# Variants of a minibinder against a Chitinimonas acetyltransferase

A serine, offering its hydroxyl from a strand near valine and leucine side chains, marks this site on the [ribosomal protein bS18]-alanine N-acetyltransferase from Chitinimonas. The binder is a helical protein of 84 residues.

Target sequence: MSAPFKPEIRPVREADLPAMAQIEATLQSFPWTSLQFIQSYAEGHRGWVAELDGEVIGFAVTSQVLDEISLLTLGVRPDHQRRGLARLMLGVIVEQACEEGAAVMILEVRKGNQAARSLYKRLGFIENGLRKGYYRAADGREDAVLMALILDEGGR

Starting design: MPALPDDMSDEELVRFLADLGSEAVQRFRERARRSPKRGGKPFTEEQVEALYLAVIREFRVQHPRIKSPYSNEELLRRVPELLR

The predicted pose of the binder on its target:
Amino acid sequence: MSAPFKPEIRPVREADLPAMAQIEATLQSFPWTSLQFIQSYAEGHRGWVAELDGEVIGFAVTSQVLDEISLLTLGVRPDHQRRGLARLMLGVIVEQACEEGAAVMILEVRKGNQAARSLYKRLGFIENGLRKGYYRAADGREDAVLMALILDEGGR
Amino acid sequence: MPALPDDMSDEELVRFLADLGSEAVQRFRERARRSPKRGGKPFTEEQVEALYLAVIREFRVQHPRIKSPYSNEELLRRVPELLR
Repeated sequence: MSAPFKPEIRPVREADLPAMAQIEATLQSFPWTSLQFIQSYAEGHRGWVAELDGEVIGFAVTSQVLDEISLLTLGVRPDHQRRGLARLMLGVIVEQACEEGAAVMILEVRKGNQAARSLYKRLGFIENGLRKGYYRAADGREDAVLMALILDEGGR
Repeated sequence: MPALPDDMSDEELVRFLADLGSEAVQRFRERARRSPKRGGKPFTEEQVEALYLAVIREFRVQHPRIKSPYSNEELLRRVPELLR
């Protein structure tokens, strides 16, 4: 009988940055380096990690301009994918954003990343734009799909 | 942290940043118009410029490898019509 999957979702600490960079490197063709994560942390970007059994198994980084939160990156360690961790982390981040009075969360995602687009749609994000040639790709450029989650709903 | 193209010309970068800033300002204006707290007041020109600059600064923090030939203030001056 397996133990319940109950990772702790918590704010990032500086000591987490190497683990975040390591996960990022397994997931991206053009990953941020450890130094870039350090710079992001120093610039006051908000970070979250998922911790299980003392290990960082996922992370997310957001920024904010006024009432608009941008989801800059989200990563789940490959051996823990497809267990609902991305949904769990996003749920915590969205709940905090609502409590703090943010109006909207936005993101960009590669047009070809159907898994991520489907996940964001299930969480209530709506596709509301396209940015042509936004991403580097192996054989040229790839469009970004712009998505938004409205947080400032009346009667809530 | 999406990987932007590394073959972006200066002209492409300036246009991209102008569009990014203009789109963000438009979103902020629309939300402000419907907000009970603001009573639908438009942003002043000074507020619009500050928002545009904040968006551009945030983009550059996110993409440190992209070298722009222009400061954020110079970018604002090159596309002032998009903000008015």

All structures and binding effects described here are computed by a model, not measured. Each variant is made from and compared with the current lead, initially the starting design. Target residues are labelled as such; all others belong to the binder.

## E58M

E58, on helix 2, rests against target S63 and hydrogen-bonds to it. With methionine, computed binding goes down sharply. No reliable complex is predicted, plausibly because a thioether is a poor partner for the serine hydroxyl.

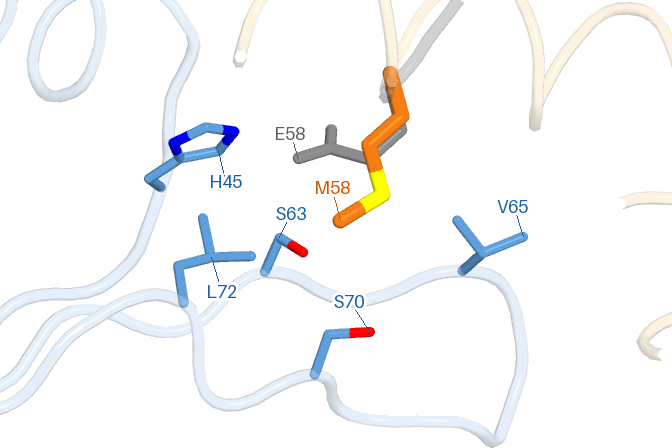
E58M overlaid on the earlier pose near target S63, S70 and L72, with the old side chain gray, the new one orange and target residues blue. Throughout, dashed lines are the polar contacts of just the one model drawn; a bond that most other predictions lack is treated as absent in the text.

## M1Y and V61H

The terminal M1 has no steady contact, while V61 on helix 2 lies against target H45. This variant scores far below the current lead, and its placement is uncertain. Histidine may fit poorly in the valine's space, although the two mutations are not separated.

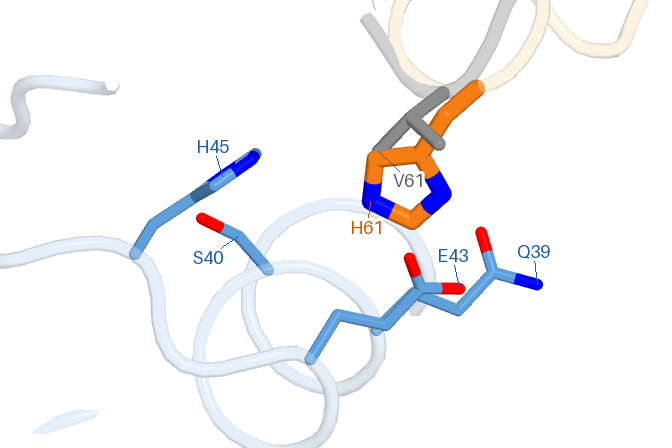
V61H with target Q39, S40, E43 and H45.

## Q47E

Q47, also on helix 2, makes no lasting contact with the target. Computed binding goes up with glutamate, and this variant becomes the current lead. E47 settles against target L66, while F16 loses contact with target Y134. Added packing may explain the gain, as no partner for the new charge is evident.

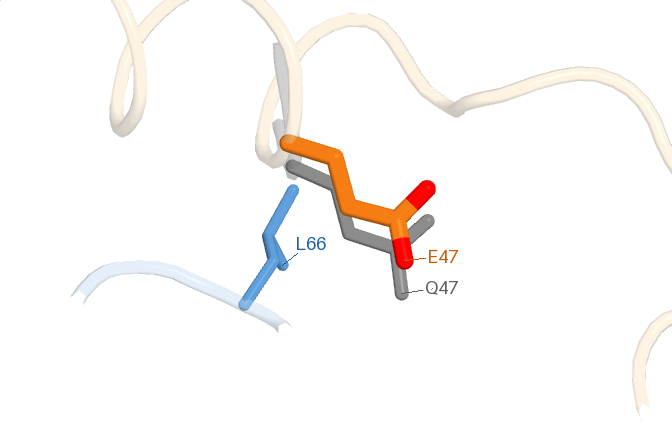
Q47E beside target L66, with the old binder overlaid on the new pose.

## N72R

On helix 3, N72 just grazes target E43. The arginine variant scores far below the current lead. It has no dependable binding position despite the prospect of a salt bridge, a result the contacts do not explain.

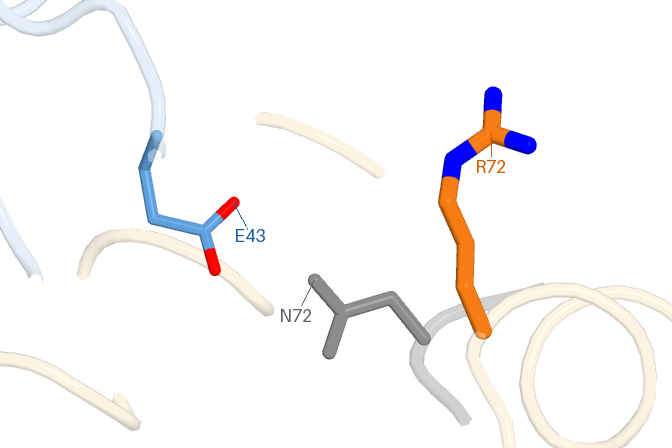
N72R overlaid on the earlier pose beside target E43.

## E58I

In the current lead, E58 hydrogen-bonds to target S63 and also touches target L72. Isoleucine sends computed binding steeply down. The binder cannot be placed with confidence, suggesting that, as with methionine, hydrophobic bulk cannot replace the polar contact.

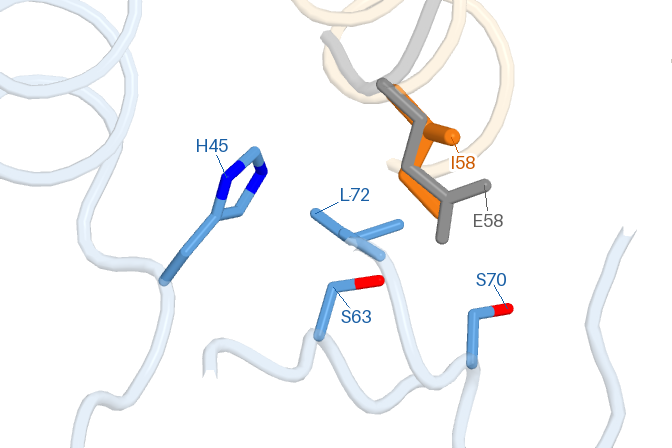
E58I overlaid on the earlier pose with target H45, S63, S70 and L72.

## Q62F and R65Q

Q62, ending helix 2, brushes target W32, Q36 and L72; R65, in the following loop, lies against the like-charged target R136. Together the mutations score below the current lead. F62 packs against target W32 and L72, but Q65 has no steady partner, and F28, V61 and H63 lose contact with target D67, Q39 and Y134, respectively. These losses may outweigh the aromatic packing, though neither mutation can be blamed alone.

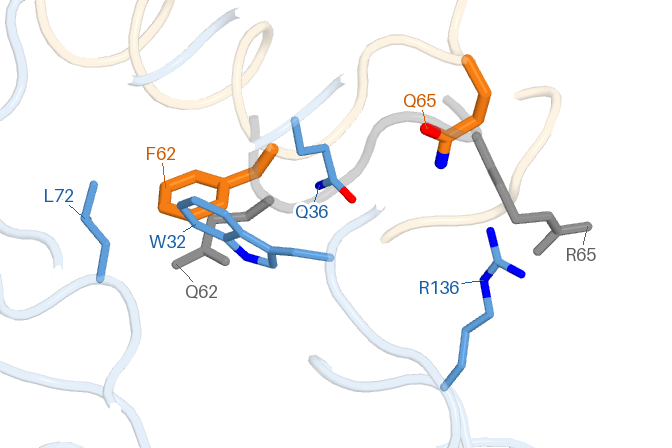
Q62F and R65Q with target W32, Q36, L72 and R136.

## L51D

L51 on helix 2 covers target V65 and L66. Computed binding goes far down with aspartate, and no credible arrangement of the complex emerges. Burying a carboxylate against this hydrophobic patch is probably costly.

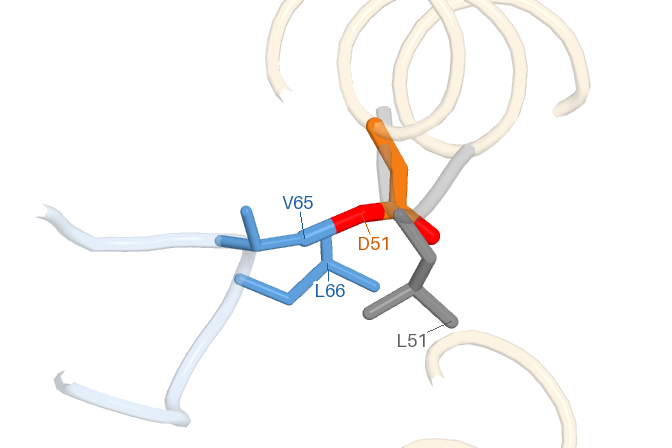
L51D with target V65 and L66.

## E58H

Histidine replaces the glutamate that contacts target S63 and L72. The variant scores below the current lead, though by less than the methionine and isoleucine variants do. H58 keeps target L72 but not the hydrogen bond to target S63, so polarity without suitable geometry seems insufficient.

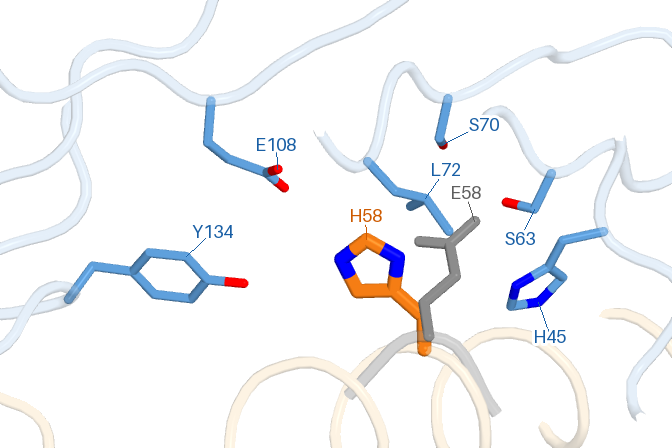
E58H among target H45, S63, S70, L72, E108 and Y134.

## D6W and F28R

Loop residue D6 forms a salt bridge with target R141, and F28 on helix 1 spans target V65, L66, D67 and E68. The double mutation drives computed binding down sharply, leaving no well-defined complex. Removing the charge pair, the aromatic packing or both could be responsible.

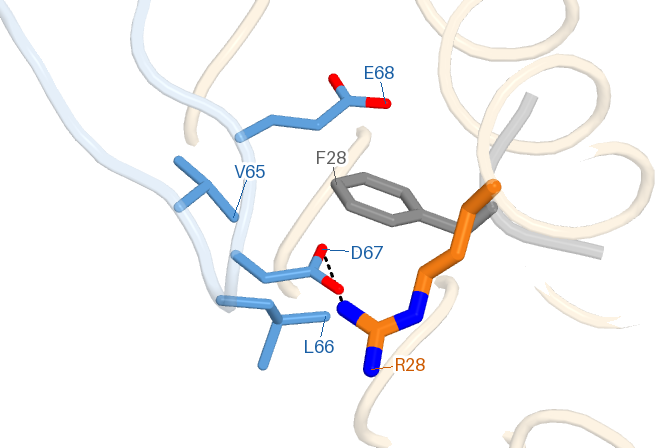
F28R with target V65, L66, D67 and E68.

## E23M

From helix 1, E23 forms a salt bridge with target R131. Computed binding goes down with methionine. M23 finds no steady partner and F28 loses target D67; the missing charge pair is the likeliest cause.

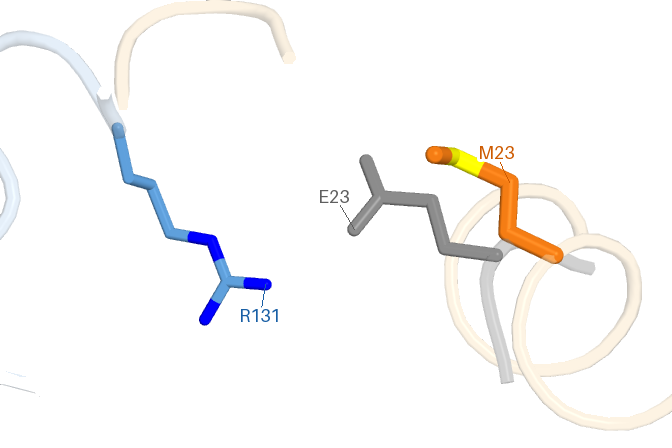
E23M beside target R131.

## A3R and H63F

Both positions lie in loops: A3 skims target K132 and G133, while H63 packs against and hydrogen-bonds to target Y134. This pair scores below the current lead. R3 only grazes target R141 and F63 holds no steady contact, although K37 gains a hydrogen bond to the backbone of target G101. Losing the histidine's interactions may be the cost, but A3R could contribute.

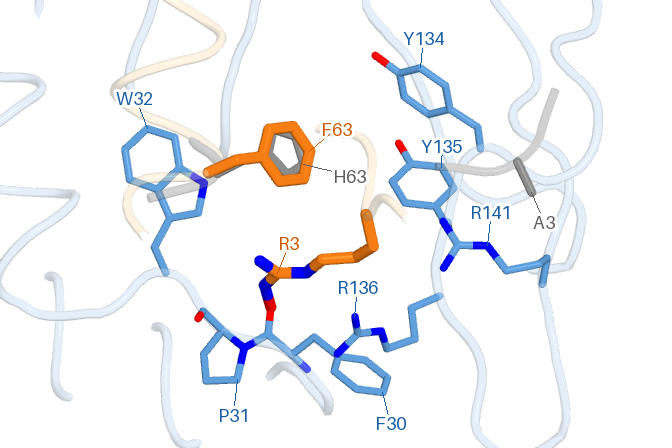
A3R and H63F near target W32, Y134 and R141, with the old binder overlaid on the new pose.

## F16Y and R65E

F16 on helix 1 now lacks a steady contact, and R65 sits against the positive target R136. Computed binding goes up markedly, and both mutations are carried forward. Y16 lightly touches target R131 and Y134, while E65 forms salt bridges with target R136 and R141. Elsewhere, A3 meets target K132 and Q62 hydrogen-bonds to the backbone of target L72. Turning repulsion into attraction is a plausible explanation, though R65E is not tested alone.

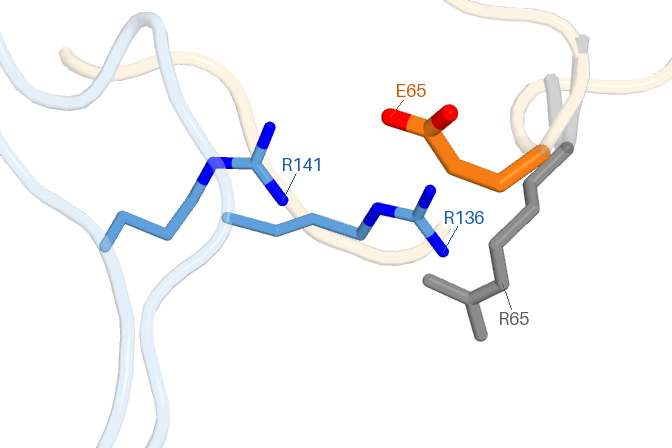
R65E with target R136 and R141.

## H63M and E65Q

H63 leans on target Y134, and E65 pairs with target R136 and R141. Changing both gives a variant that scores far below the current lead. M63 and Q65 still touch target Y134 and R136, respectively, but the salt bridges disappear, as does a hydrogen bond from N72 to target E43. The lost charge probably matters, although H63M may share the blame.

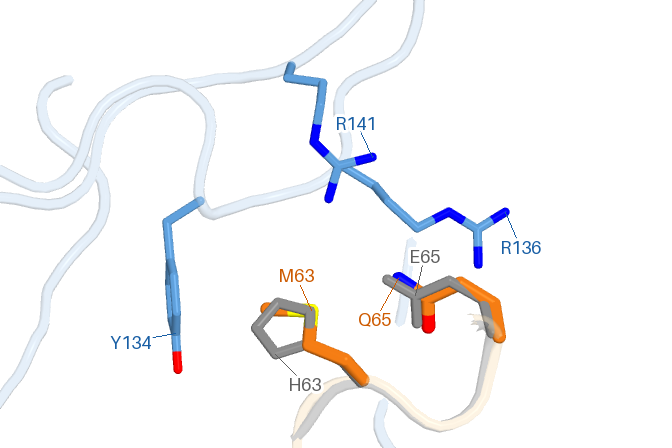
H63M and E65Q with target Y134, R136 and R141.

## V61Y

V61 nestles among target W32, Q39 and S40, with a backbone hydrogen bond to target Q36. Tyrosine takes computed binding far down. Y61 directs its packing and backbone bond to target W32. F43 and H63 gain contacts, but E58 loses packing against target S63, Q62 its bond to target W32, and F28 its contact with target D67. Like histidine, the ring may be too large for this space.

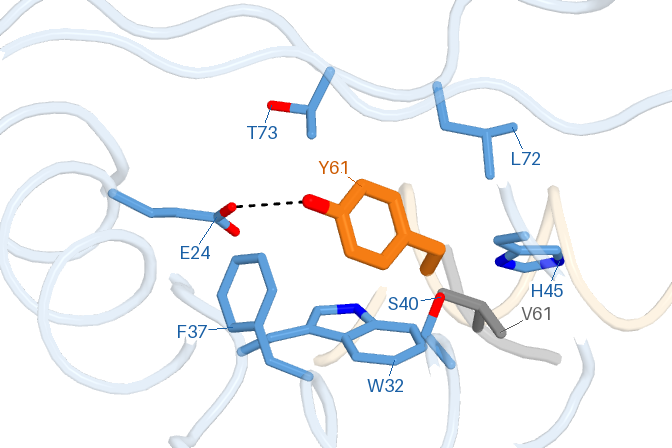
V61Y among target W32, F37, S40, H45 and L72.

## R27H

R27 on helix 1 forms a salt bridge with target E68, close to the like-charged target R131. The histidine variant scores far below the current lead. H27 retains only a hydrogen bond to target E68. F43 gains target L66, but L4, F28 and E58 lose packing against target Y134, D67 and S63, respectively. Arginine's charge and reach appear to outweigh the nearby repulsion.

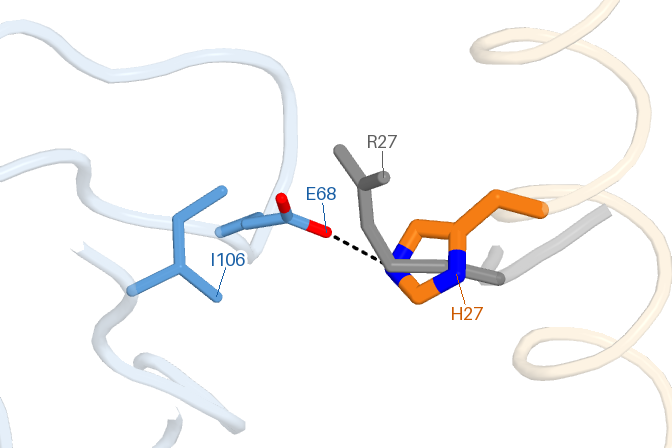
R27H with target E68 and I106.

## E58Q

E58 now hydrogen-bonds to target S63 and S70 and packs against target S63 and L72. Computed binding is essentially unchanged with glutamine, and the current lead keeps E58. Q58 preserves the bond to target S63 and the contact with target L72, while Q62 trades its bonds to target W32 and L72 for one to target Y134. Shape and hydrogen bonding therefore seem to matter more here than charge.

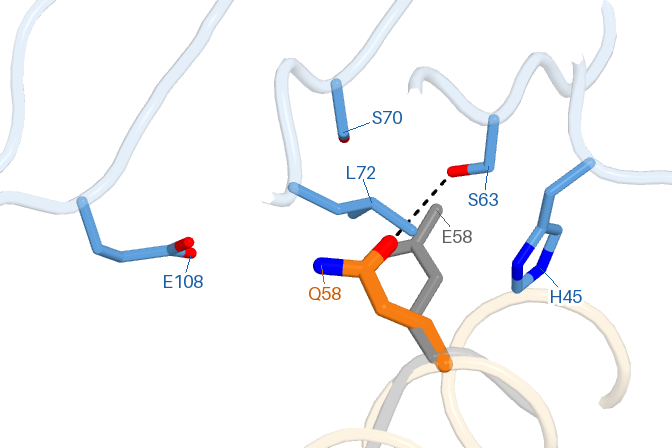
E58Q with target H45, S63, S70, L72 and E108.

## P5K and L51V

P5, in the N-terminal loop, barely reaches target R141, while L51 rests on target V65 and L66. The variant scores above the current lead and replaces it. K5 remains marginal, V51 keeps target L66, and F43 now joins it there. A smaller hydrophobic residue may let the neighbours settle closer, but the contacts do not reveal which mutation helps.

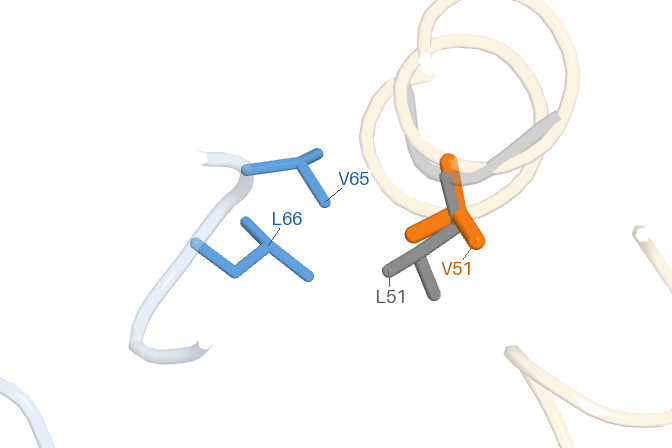
L51V with target V65 and L66.

## The design with P5K, F16Y, Q47E, L51V and R65E

The best design overall carries these five mutations, scores far above the start and has a confidently predicted interface.

Final sequence: MPALKDDMSDEELVRYLADLGSEAVQRFRERARRSPKRGGKPFTEEEVEAVYLAVIREFRVQHPEIKSPYSNEELLRRVPELLR

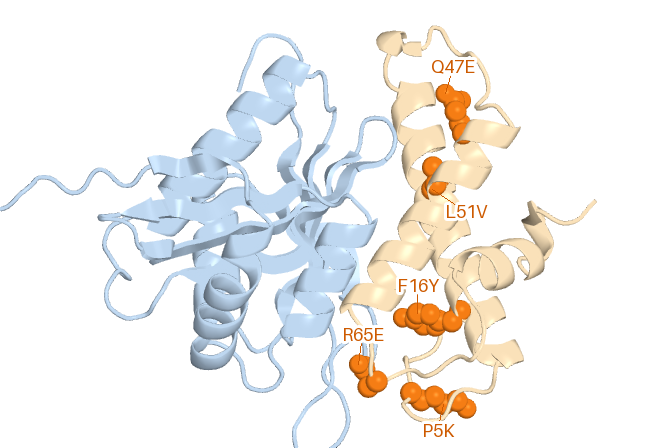
The final complex, with the target pale blue, the binder pale orange and side chains that differ from the start as orange spheres.

## What the target wants from a binder

On helix 2, the predictions favor glutamate or glutamine at position 58 to hydrogen-bond with target S63, and a compact valine at 61 beside target W32, Q39 and S40. They favor nonpolar cover for target V65 and L66, supplied by F28, F43, A54 and an aliphatic residue at 51, with E47 packing alongside.

Around these contacts, the predictions favor complementary charge: E23 opposite target R131 and R27 opposite target E68. Paired mutations give less direct support for acidic residues at 6 and 65, facing the target loop region that bears R136 and R141, and for H63 against target Y134. R31 and R57 add modelled salt bridges that no variant tests.

The predictions disfavor hydrophobic residues or histidine at 58, aspartate at 51, rings at 61 and the removal of salt bridges. Arginine at 72 is also disfavored, so a nearby opposite charge is not enough reason to add one.